Designing an antibody against a STAS domain protein

The target is a STAS domain-containing protein from Nitrospirota: MNNFSILSKTINGIVIFLPKGYVNDLGAENLEHACEEFLSKEMKKVVINFSEIQYINSIGASIFTGIVQKIAEHNGMLCFTNMKKVHSDVFEMLGITRHVKVFKEEKDAVNFLKESN

The starting antibody Fv, with each chain numbered sequentially: VH: QVQLVQSGAEVKKPGSSVKVSCKASGYTFSSYVIHWVRQAPGQGLEWMGIILPSYDFAYYNQRFKGRVTITADESTSTAYMELSSLRSEDTAVYYCARTSIKDLELQYWGQGTLVTVSS VL: DIVMTQTPLSLSVTPGQPASISCRSSQSLQLFKGNTYLHWYLQKPGQSPQLLIYKASNRASGVPDRFSGSGSGTDFTLKISRVEAEDVGVYYCMQSLIGPITFGQGTKLEIK

A model of the two together, with the target as the first chain:
Amino acid sequence: MNNFSILSKTINGIVIFLPKGYVNDLGAENLEHACEEFLSKEMKKVVINFSEIQYINSIGASIFTGIVQKIAEHNGMLCFTNMKKVHSDVFEMLGITRHVKVFKEEKDAVNFLKESN
Amino acid sequence: QVQLVQSGAEVKKPGSSVKVSCKASGYTFSSYVIHWVRQAPGQGLEWMGIILPSYDFAYYNQRFKGRVTITADESTSTAYMELSSLRSEDTAVYYCARTSIKDLELQYWGQGTLVTVSS
Amino acid sequence: DIVMTQTPLSLSVTPGQPASISCRSSQSLQLFKGNTYLHWYLQKPGQSPQLLIYKASNRASGVPDRFSGSGSGTDFTLKISRVEAEDVGVYYCMQSLIGPITFGQGTKLEIK
Repeated sequence: MNNFSILSKTINGIVIFLPKGYVNDLGAENLEHACEEFLSKEMKKVVINFSEIQYINSIGASIFTGIVQKIAEHNGMLCFTNMKKVHSDVFEMLGITRHVKVFKEEKDAVNFLKESN
Repeated sequence: QVQLVQSGAEVKKPGSSVKVSCKASGYTFSSYVIHWVRQAPGQGLEWMGIILPSYDFAYYNQRFKGRVTITADESTSTAYMELSSLRSEDTAVYYCARTSIKDLELQYWGQGTLVTVSS
Repeated sequence: DIVMTQTPLSLSVTPGQPASISCRSSQSLQLFKGNTYLHWYLQKPGQSPQLLIYKASNRASGVPDRFSGSGSGTDFTLKISRVEAEDVGVYYCMQSLIGPITFGQGTKLEIK
């Protein structure tokens, strides 16, 4: 049973992921793979919208660490949006959120990235 | 004053499990992160994992391959680290330590618990 | 995982003389305009580790001013301006930039 899916879209060179459901080992690996595909196409401005994420386990959180590092290696920019307090506190504890810009809403991250060069 | 007091030394046989306790006082237990760090004899420090009790969220160093379980009991302000399938190389002093969510400067440490694994 | 490498692994110092310990990380511990996520600990014989320096250069409460930290990016140094007998122990650097937290191998400081 797979309670995880990813919607992705692009706007002006910005890729936006909307993962849904449970970010366990399988779900987070799918998200990491999706990020790698867009990075290989030189799309280095990435937004992850947390609004539909229900749960992130220890392995899922570890994979997010890898996503952060990979985007940094490509000199890209990563934004998170729509984080619930539990997710933002967990990611702060793991050091993840200090590597990204966090916005309340997706549109704010997109506007920020459109103005960045 | 922040204090972390750990359970006493243990001697265990290979293949068994050990559960070390860390009783906290002097702060709001559920709002701070408890870390577990071990040190084999003559060796350096190895970070094992953490718990944030308010969310019942634990995160583990993957080097332990699922052998570590970290839990907390808010009613007794006590964190626990359980290591299963013990091997002789698990002989070490096990420390708990406390940080805030934002600042992971391991400022407060327990006294350590020696776990000896021998046949 | 970020690898932390300390040099030297052992140091023998005459009392009153300076000491210097180096720590190198496999990747930068500093974000653009942010803090540096490198910390130093002393473990005295038979004791738990104690925090000496946090965020590369800030002395923890109660730490004598003969201890100082410096560095940025991937290269960091702990200095003791005048070593005293109570400074004997093992010194560790640690990164908290991103999990898992990792330590250097340790540097044992002894008095000649």

All structures and outcomes here are computed predictions, and none has been checked by experiment.

What happens with heavy-chain F57N? Phe57, in CDR-H2, rests against the target's Asn57, Val90 and Met93. The variant ranks far worse than the starting design, which remains the baseline. No reliable pose emerges, but a small polar amide probably cannot replace a ring that covers nonpolar side chains.

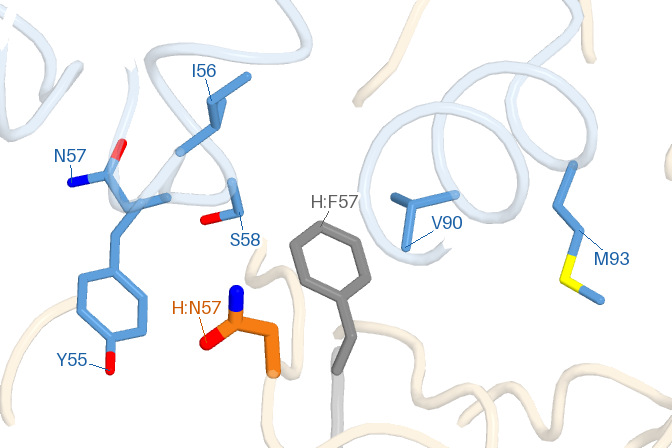
Heavy-chain F57N, with the old side chain in gray, the new one in orange, and target residues including Asn57, Val90 and Met93 in blue. These views use one predicted model apiece and draw its polar contacts as dashes; a bond that most other predictions lack is treated as absent in the text.

How does heavy-chain F57M fare, with methionine replacing the same ring beside target Val90 and Met93? Predicted binding is reduced, and Phe57 stays. The pose is again uncertain. The loss is smaller than with asparagine, suggesting that nonpolar character helps here and that a broad, flat ring helps more.

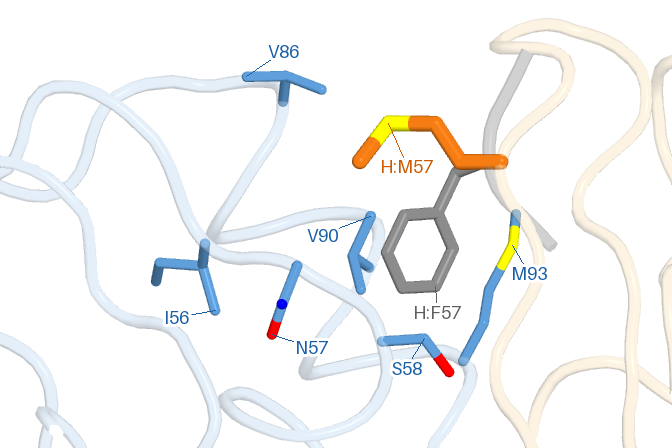
Heavy-chain F57M near target Asn57, Val90 and Met93.

What does light-chain Y37M do? Tyr37, in CDR-L1, lies against target Arg98 and hydrogen-bonds to it. Predicted binding is essentially unchanged, so the baseline stands. Met37 still touches Arg98 without the hydrogen bond, and the bond from heavy-chain Tyr59 to target Ser62 also disappears. Neither bond seems essential.

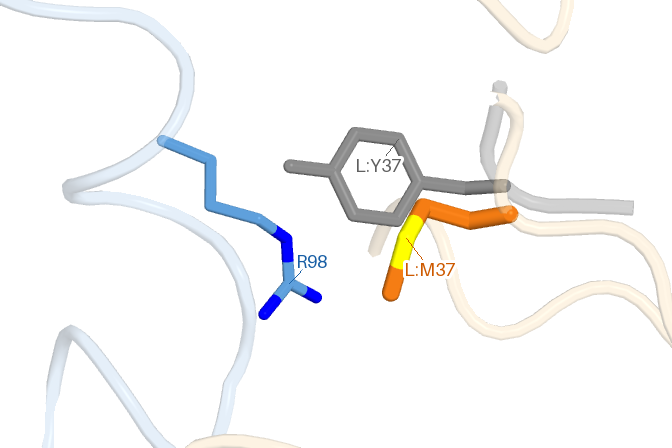
Light-chain Y37M beside target Arg98.

What about heavy-chain V33M, in CDR-H1, where valine touches target Met93? This brings a large predicted loss and is dropped. There is no dependable pose to inspect. Since several heavy-chain residues already surround Met93, the longer side chain may simply lack room.

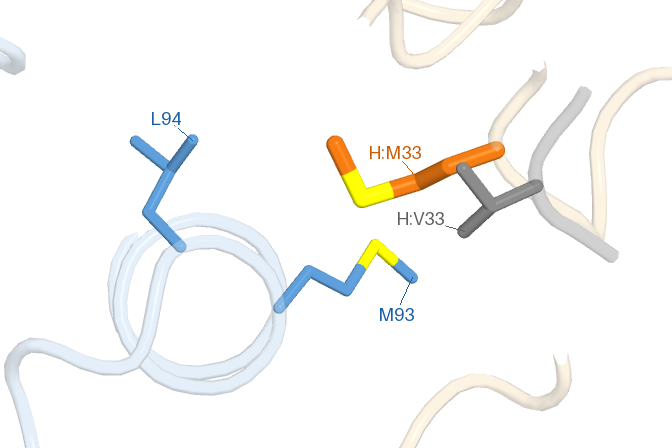
Heavy-chain V33M with target Met93 and Leu94.

How does light-chain Y37R compare, exchanging the tyrosine that bonds to target Arg98 for arginine? It underperforms heavily in silico, and Tyr37 is kept. The complex cannot be modelled with confidence. Because uncharged methionine is tolerated here, repulsion between two arginines is a likelier cause than the missing ring or hydroxyl.

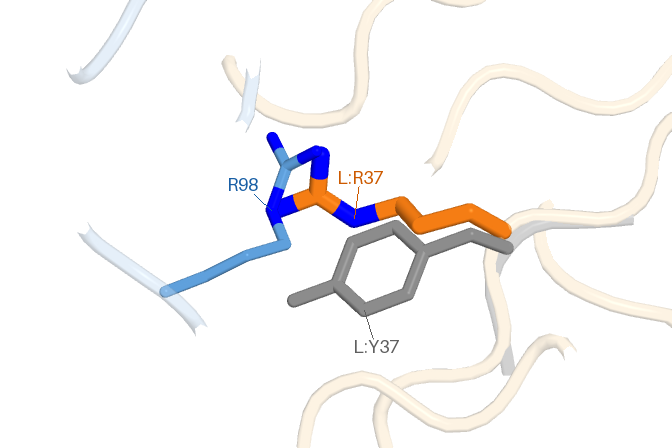
Light-chain Y37R overlaid on the baseline pose, beside target Arg98.

What follows from heavy-chain Y55F? Tyr55, in CDR-H2, sits against Val86 and Asp89 on a target helix and hydrogen-bonds to Asp89. Predicted binding falls sharply, so the mutation is set aside. Its new contacts are uncertain, but it removes only the hydroxyl, which points to the bond with Asp89 as important.

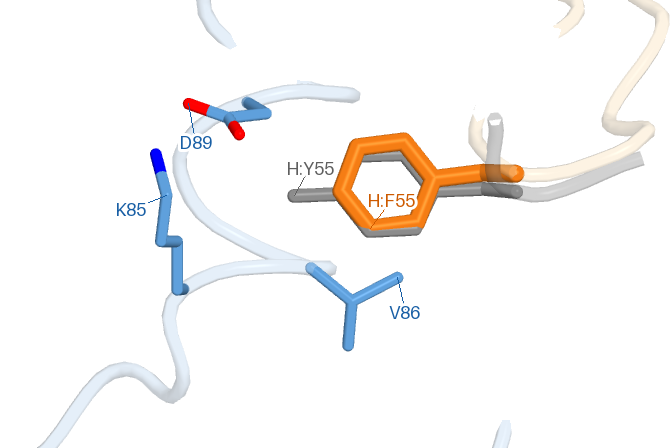
Heavy-chain Y55F overlaid on the baseline pose, with target Lys85, Val86 and Asp89.

And heavy-chain Y55Q, which offers target Val86 and Asp89 an amide in place of that tyrosine? It also ranks far worse, and Tyr55 remains. No trustworthy pose is available. Glutamine can form hydrogen bonds but is shorter and more flexible, so the two rounds together suggest a need for both the hydroxyl and the ring that positions it.

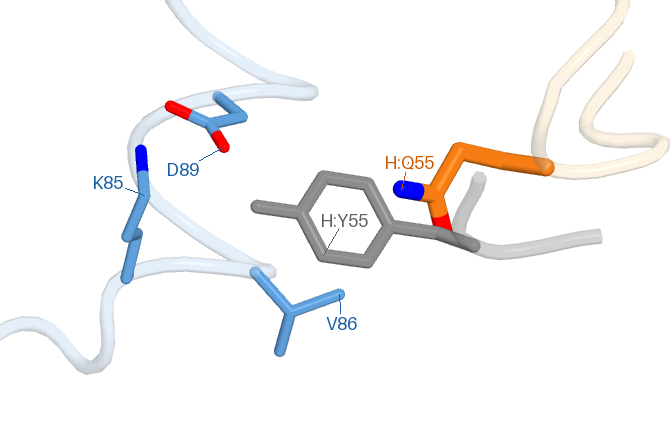
Heavy-chain Y55Q with target Lys85, Val86 and Asp89.

What is the effect of light-chain L31D? Leu31, in CDR-L1, contacts target Arg98 and His99. Predicted binding is improved, and this variant becomes the baseline. Asp31 keeps only the contact with Arg98, while light-chain Phe32 now also meets Arg98 and heavy-chain Phe57 reaches target Leu94. A negative charge plausibly suits the neighboring arginine, although the added packing elsewhere may contribute too.

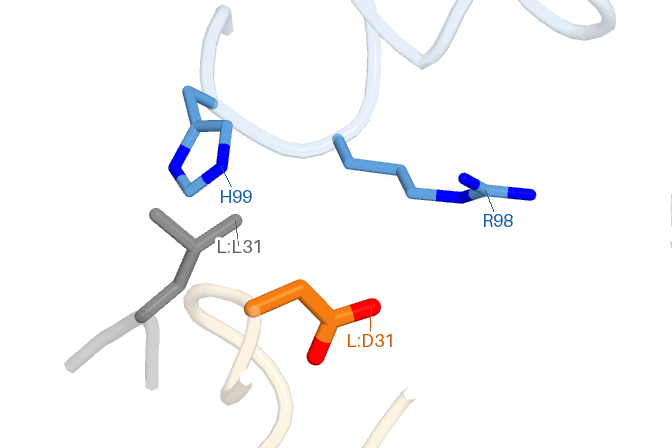
Light-chain L31D beside target Arg98 and His99.

Where does light-chain L97I rank? Leu97, in CDR-L3, touches target His99 and hydrogen-bonds through its backbone to target Arg98. It comes out about level with the baseline and is not adopted. Ile97 preserves both interactions and adds packing against Arg98, while heavy-chain Phe57 loses touch with target Leu94. A similar side chain can leave a backbone bond intact, and the small packing changes may cancel.

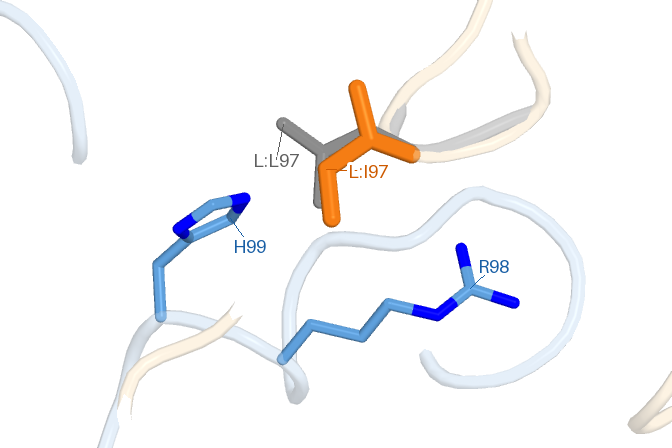
Light-chain L97I beside target Arg98 and His99.

What happens with heavy-chain L104S, in CDR-H3, where leucine only grazes target Met93? The variant outperforms the baseline in silico, so the mutation is carried forward with light-chain L31D. Ser104 makes only a glancing contact, now with target Arg98. The contacts do not explain the predicted gain, though a smaller residue might let the loop settle more easily.

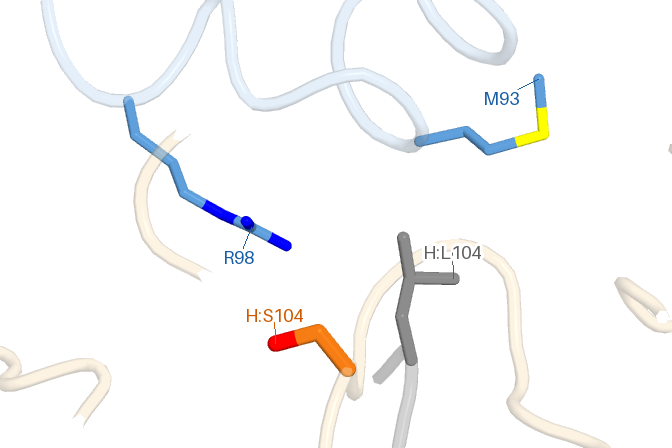
Heavy-chain L104S with target Met93 and Arg98.

How does light-chain I98E fare? In the current baseline, Ile98 of CDR-L3 lies against target Thr65, Gly95 and His99. Predicted binding is about the same, and isoleucine stays. Glu98 merely brushes target Leu94, and the backbone hydrogen bond between light-chain Gly99 and Leu94 is lost. Those interactions may contribute little, or something not evident in the contacts offsets their loss.

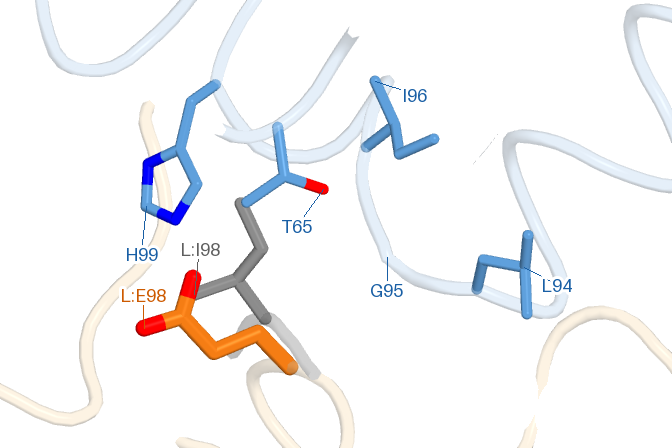
Light-chain I98E near target Thr65, Leu94, Gly95 and His99.

What comes of heavy-chain L52V, which shortens a CDR-H2 side chain touching target Met93? It ranks worse, so Leu52 is retained. Val52 still reaches Met93, but heavy-chain Phe57 no longer does, and heavy-chain Ile101 loses contact with target Glu92 and Met93. Leucine probably supports the fit of its neighbors as well as making its own contact.

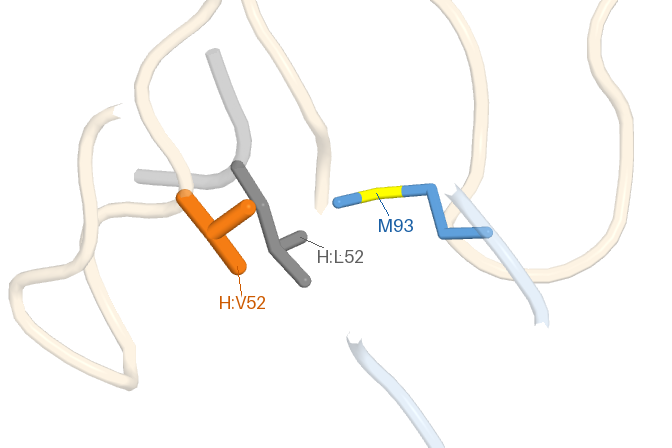
Heavy-chain L52V beside target Met93.

What does light-chain G99M do? Gly99, in CDR-L3, shares a backbone-to-backbone hydrogen bond with target Leu94. The result is a predicted gain, and the mutation joins the baseline. Met99 keeps the bond and also lays its side chain against Leu94. The likely benefit is nonpolar contact that glycine, having no side chain, cannot supply.

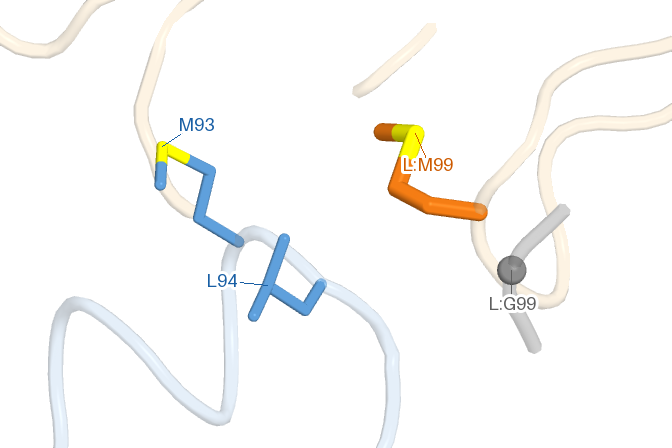
Light-chain G99M with target Met93 and Leu94.

What about light-chain I98H, replacing an isoleucine that now touches target Thr65 and Gly95? The ranking hardly moves, and the baseline holds. His98 only skims target His99, and the backbone bonds from light-chain Leu97 to target Arg98 and from light-chain Met99 to target Leu94 disappear. As with glutamate, the position seems tolerant, though the contacts do not show why these losses cost so little.

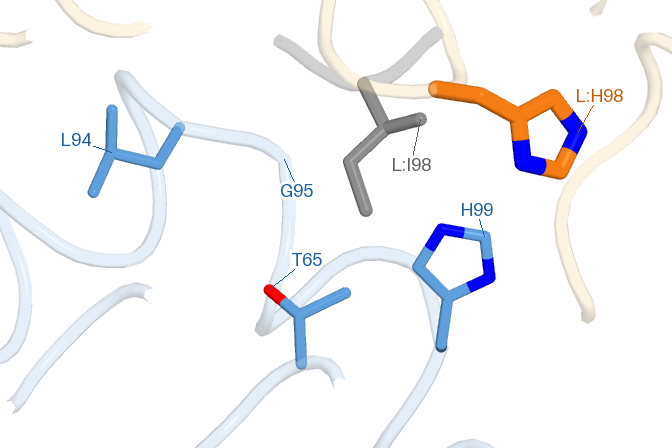
Light-chain I98H near target Thr65, Leu94, Gly95 and His99.

How does light-chain F32D compare? Phe32, in CDR-L1, spreads across target Arg98, His99, Val100 and Lys101. Predicted binding is effectively unchanged, so Phe32 stays. Asp32 touches only His99 and hydrogen-bonds to it. Meanwhile, heavy-chain Lys102 loses its backbone bond to Arg98, and light-chain Leu97 no longer rests on His99. The new bond, together with a negative charge near basic residues, may make up for what is lost.

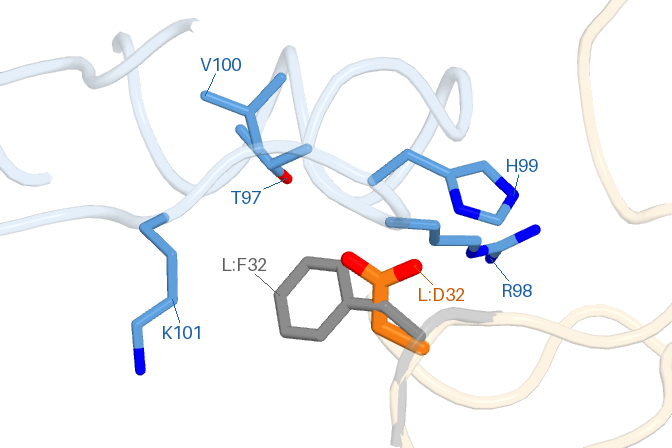
Light-chain F32D near target Arg98, His99, Val100 and Lys101.

The best design overall combines heavy-chain L104S with light-chain L31D+G99M. It ranks far better than the start, and its interface is predicted with confidence. Its sequence is: VH: QVQLVQSGAEVKKPGSSVKVSCKASGYTFSSYVIHWVRQAPGQGLEWMGIILPSYDFAYYNQRFKGRVTITADESTSTAYMELSSLRSEDTAVYYCARTSIKDSELQYWGQGTLVTVSS VL: DIVMTQTPLSLSVTPGQPASISCRSSQSLQDFKGNTYLHWYLQKPGQSPQLLIYKASNRASGVPDRFSGSGSGTDFTLKISRVEAEDVGVYYCMQSLIMPITFGQGTKLEIK

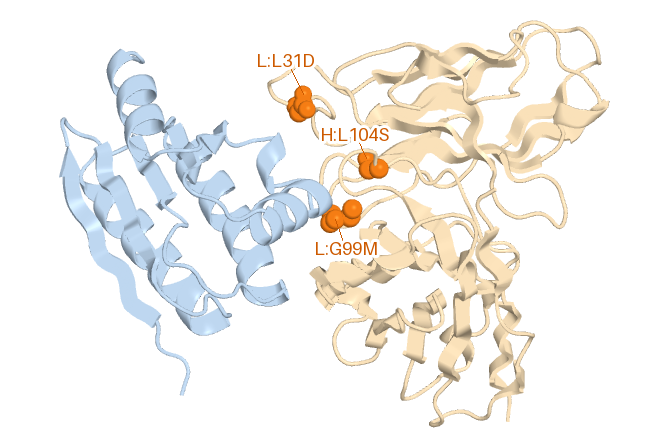
The whole final complex, with the target in pale blue, the binder in pale orange, and side chains that differ from the start as orange spheres.

Against this target, the predictions favor a closely fitted nonpolar surround for the helical residue Met93, built from heavy-chain Val33, Ile50, Leu52, Phe57 and Ile101. Shape appears to matter as much as hydrophobicity: valine is preferred to methionine at 33, leucine to valine at 52, and phenylalanine to either replacement at 57. Beside this cluster, heavy-chain Tyr55 seems to need both its ring and its hydroxyl to engage target Val86 and Asp89. Target Leu94 is covered by heavy-chain Phe57 and Tyr59 and by light-chain position 99, where methionine is favored over glycine.

Around target Arg98, the predictions favor aspartate over leucine at light-chain 31, an uncharged tyrosine or methionine at light-chain 37, and serine over leucine at heavy-chain 104. Backbone hydrogen bonds from heavy-chain Lys102 and light-chain Ser96 and Leu97 complete that site, while light-chain positions 32, 97 and 98 tolerate the substitutions tried. The changes to avoid are crowding or loosening the fit around target Met93, removing the hydroxyl or ring of heavy-chain Tyr55, and placing a positive charge at light-chain 37, next to target Arg98.